# Substitutions in a nanobody against ADP-ribosylation factor 1

The target was ADP-ribosylation factor 1 from Brassica rapa subsp. pekinensis.

Target sequence: GILFTRMFSSVFGNKEARILVLGLDNAGKTTILYRLQMGEVVSTIPTIGFNVETVQYNNIKFQVWDLGGQTSIRPYWRCYFPNTQAVIYVVDSSDTDRIGVAKEEFHAILEEEELKGAVVLIFANKQDLPGALDDAAVTEALELHKIKSRQWAIFKTCAVKGEGLFEGLDWLSNTLKSGSG

Starting nanobody, numbered sequentially along the chain: EVQLVESGGGLVKPGGSLRLSCAASGRTSSTEAMAWFRQAPGKEREFVSAINRDGSTYYADSVKGRFTISRDNAKNSLYLQMNSLRAEDTAVYYCAAQSQTTNIYYEKAYDYWGQGTLVTVSS

Predicted structure:
């Protein structure tokens, strides 16, 4: 619950910070927000073609939306890239039909100049479902080892049960602390 | 925890070969990738090669085609076969291991390190 949000309370001090939580629809992003027991969730009105859920905790803004969809809305994503310290990428490990699309969207996001300095945490989510790829298989499917100049890690998770989330977020908070010095 | 001990370093002439070994002990079932890094005098430590738990291999461009990494899970050992050695390969070679799946090229992503073994390539 509150423990997860307190992990990050000392990472940035009073600096404004943004953490993006991204992935295809149905990857489990919203369940992760609820499991973290972050502050009040505020949804942005979808008049611009995609819905953004925002959670503010102190000076840290977590912003969540679905990747994919029409290319015409993608320029509007860039409004959320400045001052982003980390990207949490959530993958449905059981949805093997769409893992290739998840790969393409993932690498496209990382090409964005304003996200160049961001640390990346990947959740291989839905490990409770039959046929779910383990973290090694998701690493291969997303071609994560092509990422050489950026810090990243992948963790197996089951967001509905809260499993694996602490381990991943602990890694992220420790990585951001050493990087922000 | 995991302890790593390198061996097999030494003096060799250019064009020669050496095989480095790294013995792992302790909680070796928790290791993911294992890797070799090297540090030449006056330079920063650099990535040489890595091998994942599933056997996939990765090489720095400067050693690709000359060095071969391998792993014997039954013996908890990591090896580096170094062929066609050059003076530029002179360095202390370090064995390293990760406890989670992360960036294999980034030295700060490795949790366990050996003490190193010296390789000298001199004409």
């Amino acid at each position: 619950g509150i423990l997860f949000t307190r992990m990050f309370s000392s990472v940035f001090g009073n600096k404004e910070a943004r953490i993006l939580v991204l992935g295809l629809d149905n990857a489990g992003k919203t369940t992760i927000l609820y499991r973290l027991q972050m502050g009040e969730v505020v949804s942005t009105i979808p008049t611009i073609g995609f819905n953004v859920e925002t959670v503010q905790y102190n000076n840290i803004k977590f912003q969540v939306w679905d990747l994919g969809g029409q290319t015409s809305i993608r320029p509007y994503w860039r409004c959320y890239f400045p001052n982003t310290q980390a990207v949490i990428y959530v993958v449905d490990s059981s949805d093997t039909d769409r893992i290739g699309v998840a790969k393409e969207e993932f690498h496209a996001i990382l090409e964005e100049e304003e996200l160049k300095g961001a640390v990346v945490l990947i959740f291989a989510n839905k490990q409770d479902l039959p046929g779910a790829l383990d973290d090694a298989a998701v690493t291969e499917a997303l071609e994560l080892h092509k990422i050489k100049s950026r810090q990243w890690a992948i963790f197996k998770t089951c967001a509905v049960k809260g499993e694996g989330l602490f381990e991943g977020l602990d890694w992220l908070s420790n990585t951001l602390k050493s990087g922000s010095g | 925890e995991v302890q790593l001990v390198e061996s097999g370093g030494g003096l060799v002439k250019p064009g020669g070969s050496l095989r480095l070994s790294c013995a792992a002990s302790g909680r070796t079932s928790s290791t993911e990738a294992m890797a070799w890094f090297r540090q030449a005098p006056g330079k920063e430590r650099e990535f040489v090669s890595a091998i994942n738990r599933d056997g996939s291999t990765y090489y720095a461009d400067s050693v690709k085609g000359r060095f071969t990494i391998s792993r014997d899970n039954a013996k908890n050992s990591l090896y580096l076969q170094m062929n066609s050695l050059r003076a530029e390969d002179t360095a202390v070679y370090y064995c390293a291991a990760q406890s989670q799946t992360t960036n294999i090229y980034y030295e700060k992503a490795y949790d366990y390190w050996g003490q190193g073994t010296l390789v000298t390539v001199s004409s």

Every structure and binding outcome here came from computation, not from measurement.

## Step 1: T101I, T102D and N103W

Three adjacent CDR3 residues changed. T101 had packed against target T139, W152 and I154, and T102 against A153. T102 also hydrogen-bonded to the target backbone at W152, as did N103 at I147, K148, R150 and W152. The variant scored far below the starting design, which remained the reference. No reliable pose emerged, and no single substitution could be blamed.

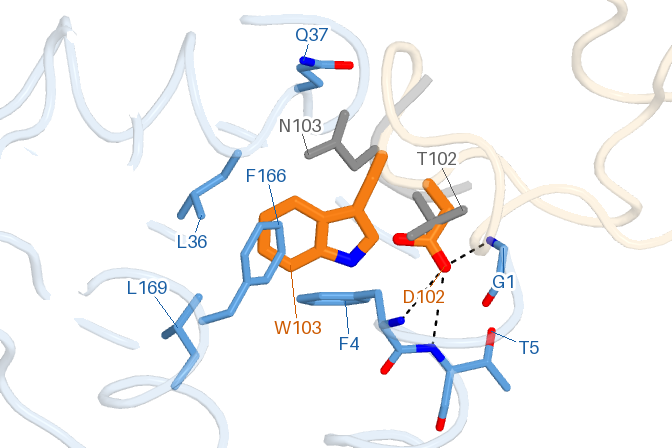
N103W and T102D near target F4, L36 and F166, with the old binder overlaid on the new pose, old side chains gray, new ones orange and target residues blue. In every panel, a dashed line is a polar contact in that particular model; a bond that most other predictions lack is treated as absent in the text.

## Step 2: R53Y and T101Y

Tyrosines replaced R53 in CDR2, which had no consistent contact, and T101, which lay against target T139, W152 and I154. Predicted binding was greatly reduced. The nanobody could not be placed with confidence, leaving the cause unresolved.

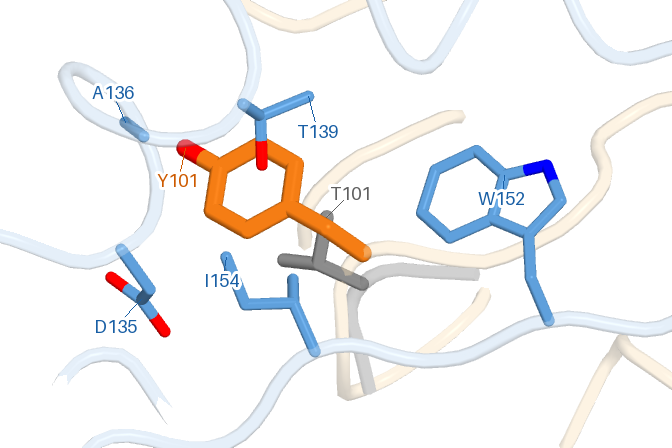
T101Y with target D135, A136, T139 and I154.

## Step 3: T101L and T102W

Leucine replaced T101 beside target I154, while tryptophan replaced T102, which had touched A153 and bonded to the W152 backbone. The pair ranked far worse. Tryptophan may have been too bulky so near the target strand, but there was no trustworthy pose to confirm it.

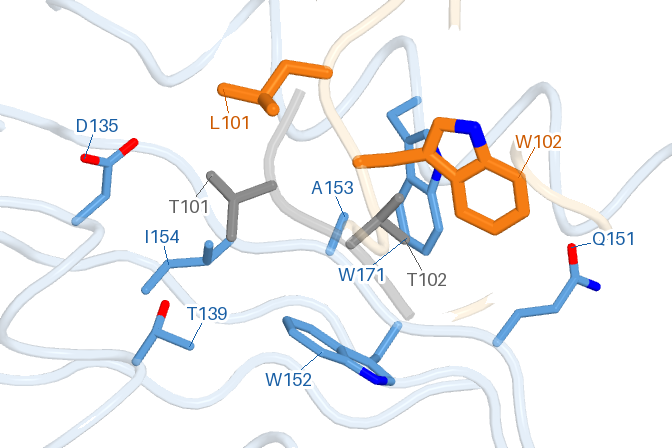
T102W and T101L with target W152, A153 and I154.

## Step 4: T101F

T101, resting on target T139, W152 and I154, became phenylalanine. Predicted binding was essentially unchanged, and threonine stayed. The ring reached target D135 and A136 but left W152, while binder Q100 lost its packing and N103 lost its bonds to I147 and K148. Gains and losses may have cancelled.

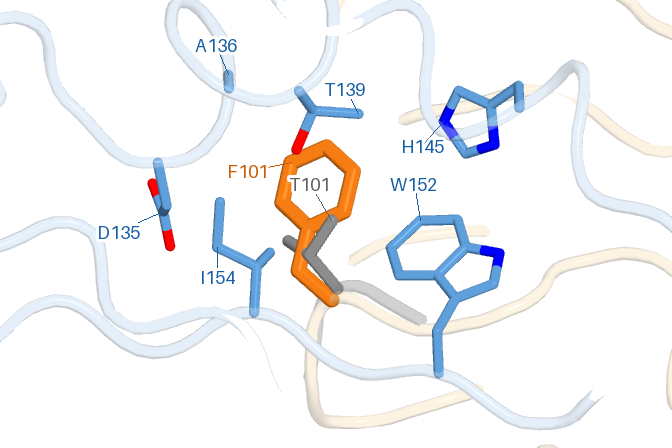
T101F with target D135, A136, T139 and I154.

## Step 5: Y58H

In CDR2, histidine replaced Y58, which leaned on target H145. The variant scored about level with the reference and was not kept. H58 preserved the contact, suggesting that either ring could serve. New contacts from binder Y106 and K108 to target S180 brought no evident benefit.

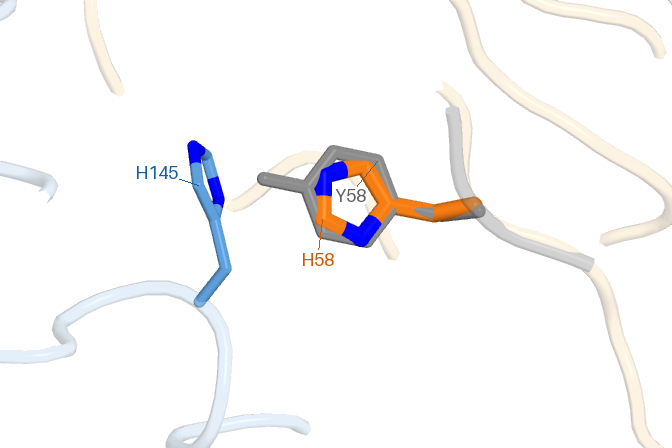
Y58H beside target H145.

## Step 6: Q100A and T101Q

Alanine replaced Q100, which had packed against target F155, and glutamine replaced T101, next to T139, W152 and I154. The ranking hardly moved, and neither was retained. A100 only grazed F155, but Q101 hydrogen-bonded to T139 and binder Y105 reached target H145, perhaps in compensation.

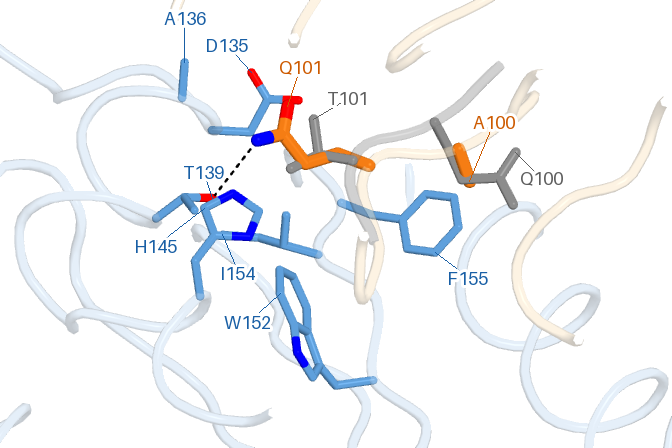
T101Q and Q100A with target T139, I154 and F155.

## Step 7: N52Y

N52 in CDR2, a hydrogen-bond partner of target H145, became tyrosine. This was expected neither to help nor to hurt, so the reference stood. Y52 merely brushed target W152, and binder T102 traded its bond to that residue's backbone for packing. Neither lost hydrogen bond appeared essential.

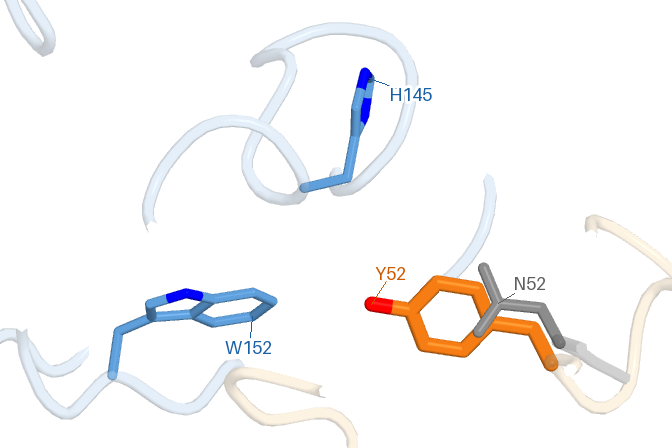
N52Y with target H145 and W152.

## Step 8: T31I and T101L

Isoleucine replaced T31 in CDR1, which had no lasting contact, and leucine replaced T101 against target T139, W152 and I154. The pair ranked better and became the reference. I31 made no stable contact either, whereas L101 packed against target D135, A136 and I154 and kept the main-chain bond to I154. Leucine's longer nonpolar reach was a plausible cause, although the two substitutions were not separated.

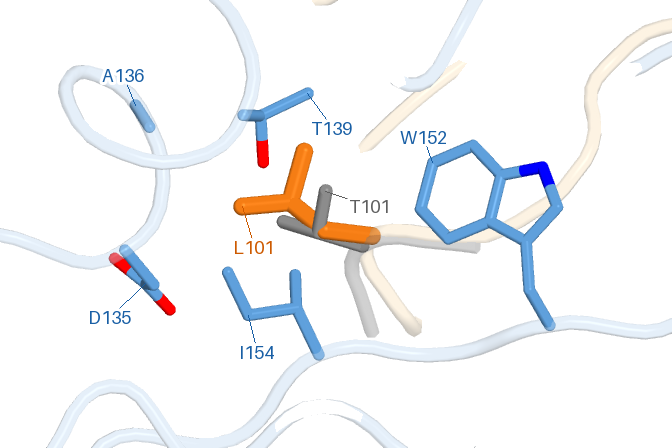
T101L with target D135, A136, T139 and I154.

## Step 9: D54G, S99L and T102G

Before these substitutions, D54 in CDR2 sat near the like charge of target E140, S99 had no regular partner, and T102 touched target A153 and bonded to the W152 backbone. The variant was predicted to bind much more tightly, and all three entered the reference.

G54 and L99 had no persistent contacts, and G102 only skimmed W152 and A153, but binder Q100 gained a hydrogen bond to the target I154 backbone. Relief of charge repulsion may have contributed, as may glycine letting the loop settle against the strand.

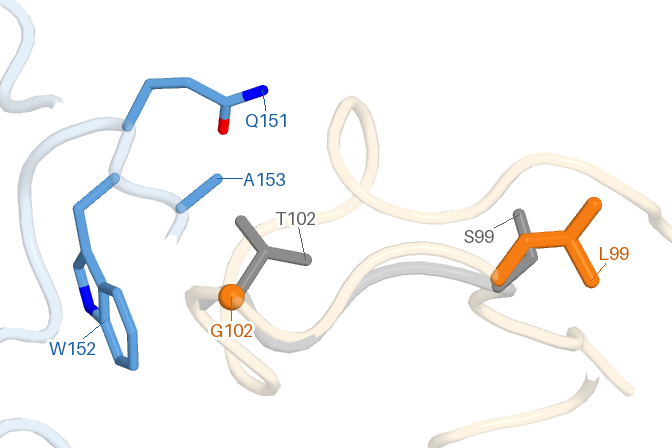
T102G and S99L with target Q151, W152 and A153.

## Step 10: I104P

Proline replaced I104, which had no dependable contact in this reference. Predicted binding was reduced, and isoleucine stayed. P104 packed against target W152, while binder S56 bonded to E140 and Y106 reached S149. These gains did not explain the loss; proline may have constrained the loop unfavorably.

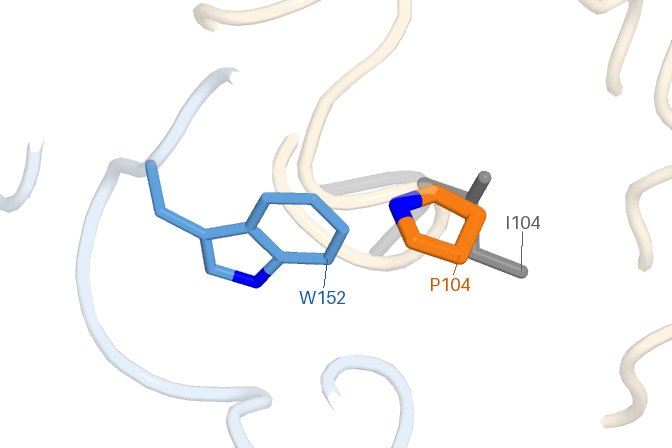
I104P beside target W152.

## Step 11: L101Q

L101, nestled against target D135, A136 and I154, became glutamine. The variant scored far below the reference. Q101 hydrogen-bonded to target T139 but left D135 and A136, while binder Q100 lost its I154 bond and Y58 lost H145. Although tolerated in step 6, glutamine apparently could not replace leucine's nonpolar packing.

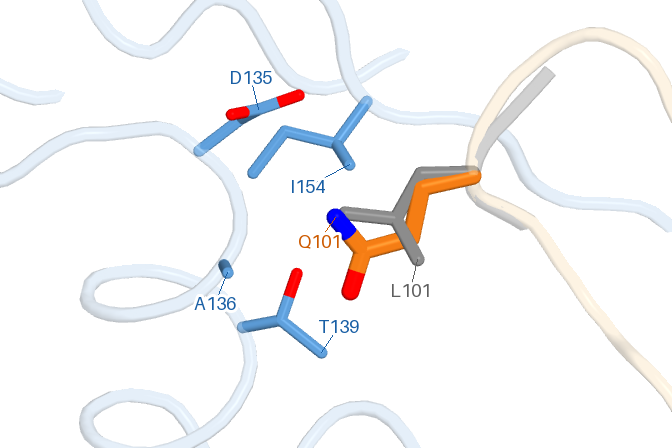
L101Q with target D135, A136, T139 and I154.

## Step 12: Q100R and G102T

Arginine replaced Q100, which had bonded to the target I154 backbone and touched F155, and G102, scarcely contacting W152 and A153, reverted to threonine. The pair ranked worse. R100 lay against target W171 instead. T102 recovered its earlier contacts, but binder N103 lost its main-chain bond to W152, suggesting a poorer fit along the strand.

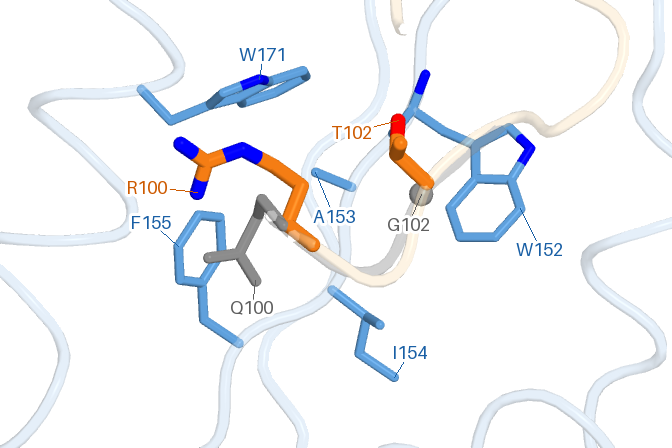
Q100R and G102T with target W152, I154, F155 and W171.

## Step 13: Y106F

This substitution removed the hydroxyl from Y106, which rested on target Q151. Predicted binding was about the same, and the change was not adopted. F106 touched both R150 and Q151, while binder Y58 lost H145. The hydroxyl seemed dispensable.

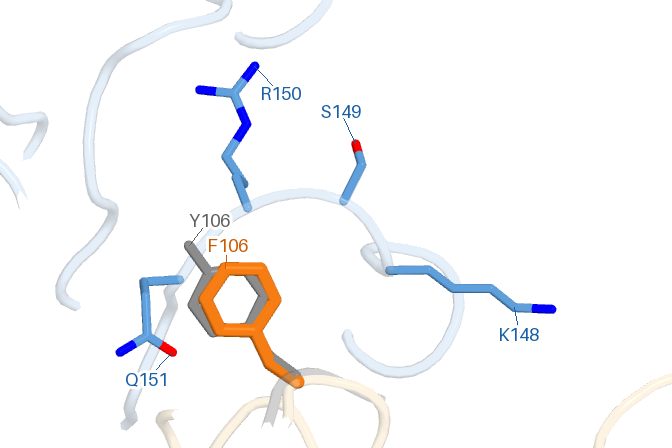
Y106F with target R150 and Q151.

## Step 14: Q100D

Q100, the partner of target I154 and F155, became a shorter, negatively charged aspartate. The nanobody was predicted to bind far more weakly. It adopted a different pose, with D100 hydrogen-bonding to target S149. Aspartate lacks glutamine's reach and amide donor, and probably could not sustain the original arrangement.

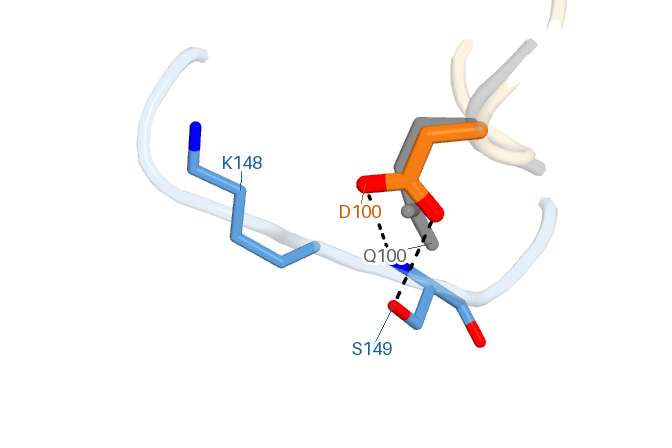
Q100D near target K148 and S149, with the old binder overlaid on the new pose.

## Step 15: L101I, N103Y and K108I

L101 had packed against target D135, A136 and I154, N103 had bonded to the backbone of I147, K148, R150 and W152, and K108 had grazed Q151 and S178. Together, the substitutions were expected to hurt greatly.

I101 packed broadly and I108 met target T175 and S178, but Y103 lacked the bonds to I147 and R150, and binder Q100 lost its I154 bond. Added packing seemingly failed to repay those losses, though each substitution's share was unknown.

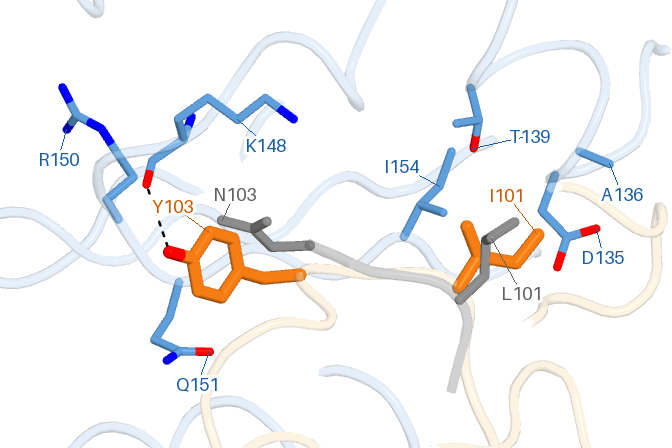
N103Y and L101I with target D135, K148, R150 and I154.

## Step 16: A33S and Q100R

Serine replaced A33 in CDR1, which had no consistent contact, and arginine replaced Q100 beside target I154 and F155. The variant scored below the reference. S33 found no regular partner, and R100 packed against target A153 and W171 without the I154 bond. That loss, shared with step 12, made arginine the likelier cause.

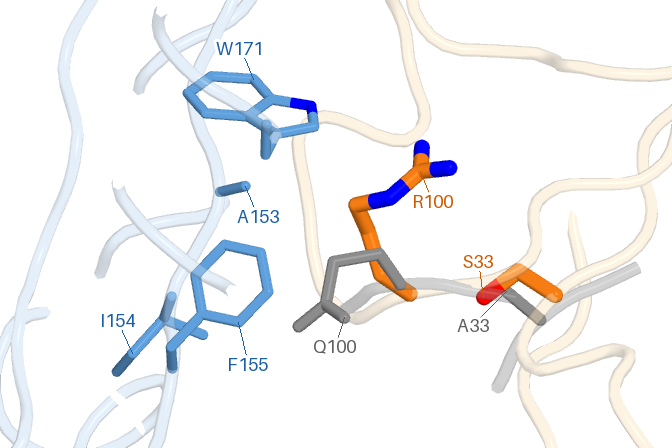
Q100R and A33S with target A153, I154, F155 and W171.

## Step 17: N103Y

Tyrosine alone replaced N103, with its hydrogen bonds to the target backbone at I147, K148, R150 and W152. Predicted binding fell sharply, and no convincing pose remained. Asparagine's compact amide, which both donates and accepts hydrogen bonds, probably fitted this target loop in a way a large ring could not.

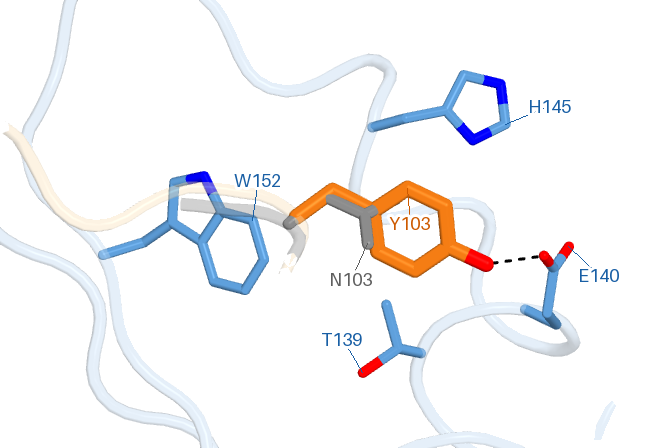
N103Y near target T139, E140, H145 and W152, with the old binder overlaid on the new pose.

## Step 18: Y106I

Y106, lying against target Q151, became isoleucine. Predicted binding improved, and this variant became the reference. I106 still packed against Q151, so the contacts did not explain the gain. Since phenylalanine had been neutral, a smaller, branched side chain may have fitted more easily than a ring.

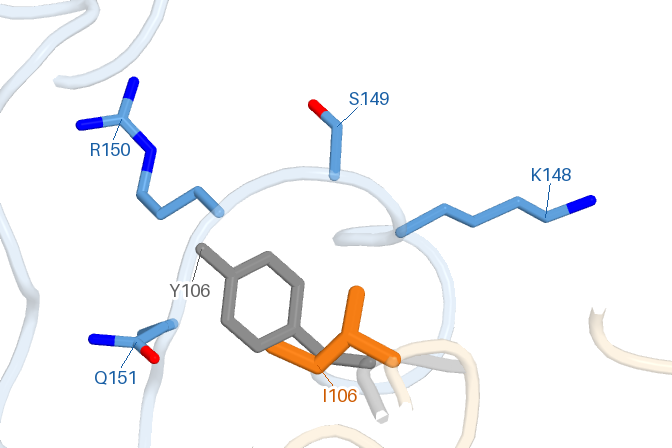
Y106I with target K148, S149, R150 and Q151.

## Step 19: S56N, Y58S and K108S

S56 had lightly touched target E140, while Y58 packed against H145 and K108 against Q151. The variant ranked alongside the reference and was not kept. N56 still only brushed E140, S58 lost H145, and S108 made a backbone hydrogen bond with Q151. Either the lost packing mattered little or the new bond offset it.

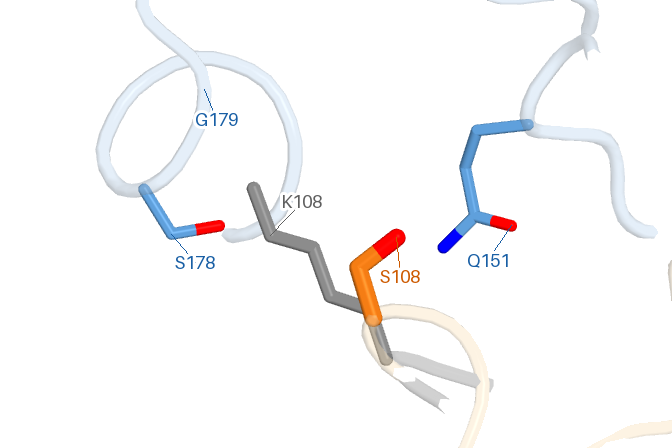
K108S with target Q151, S178 and G179.

## The resulting design and what the predictions favored

The best design came from step 18 and carried T31I, D54G, S99L, T101L, T102G and Y106I. It ranked far better than the start, with a confidently predicted interface.

Final sequence: EVQLVESGGGLVKPGGSLRLSCAASGRTSSIEAMAWFRQAPGKEREFVSAINRGGSTYYADSVKGRFTISRDNAKNSLYLQMNSLRAEDTAVYYCAAQLQLGNIYIEKAYDYWGQGTLVTVSS

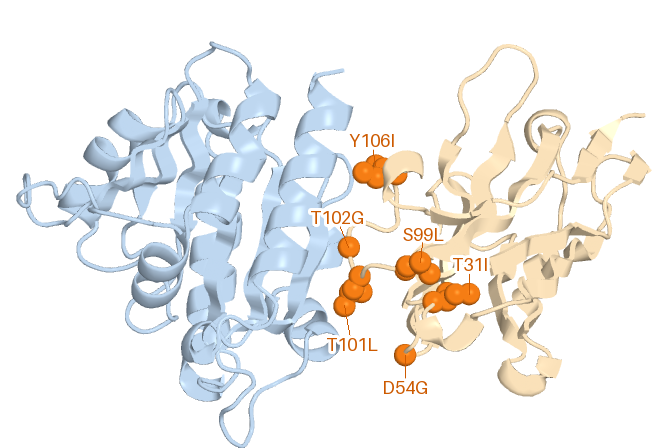
The final complex, with the target pale blue, the binder pale orange and side chains that differ from the start as orange spheres.

The predictions favored a CDR3 that engaged the target backbone from I147 to I154, with binder positions 100, 101 and 103 carrying the interface. Asparagine was preferred at 103, bonding to the target loop, and glutamine at 100 once its bond to I154 had formed. At 101, leucine supplied nonpolar packing between the target helix at D135 and A136 and the strand at I154.

Around that core, isoleucine was favored over tyrosine at binder position 106. Glycines at 54 and 102 and leucine at 99 were supported only as a group, while positions 52, 56, 58 and 108 appeared more forgiving.

The predictions argued against aromatic residues at 103, charged residues at 100, glutamine in place of L101 and proline at 104, and more tentatively against bulk at 102 or an acidic side chain near target E140. Above all, they favored preserving the hydrogen bonds from binder Q100 and N103 to the target backbone over adding contacts elsewhere.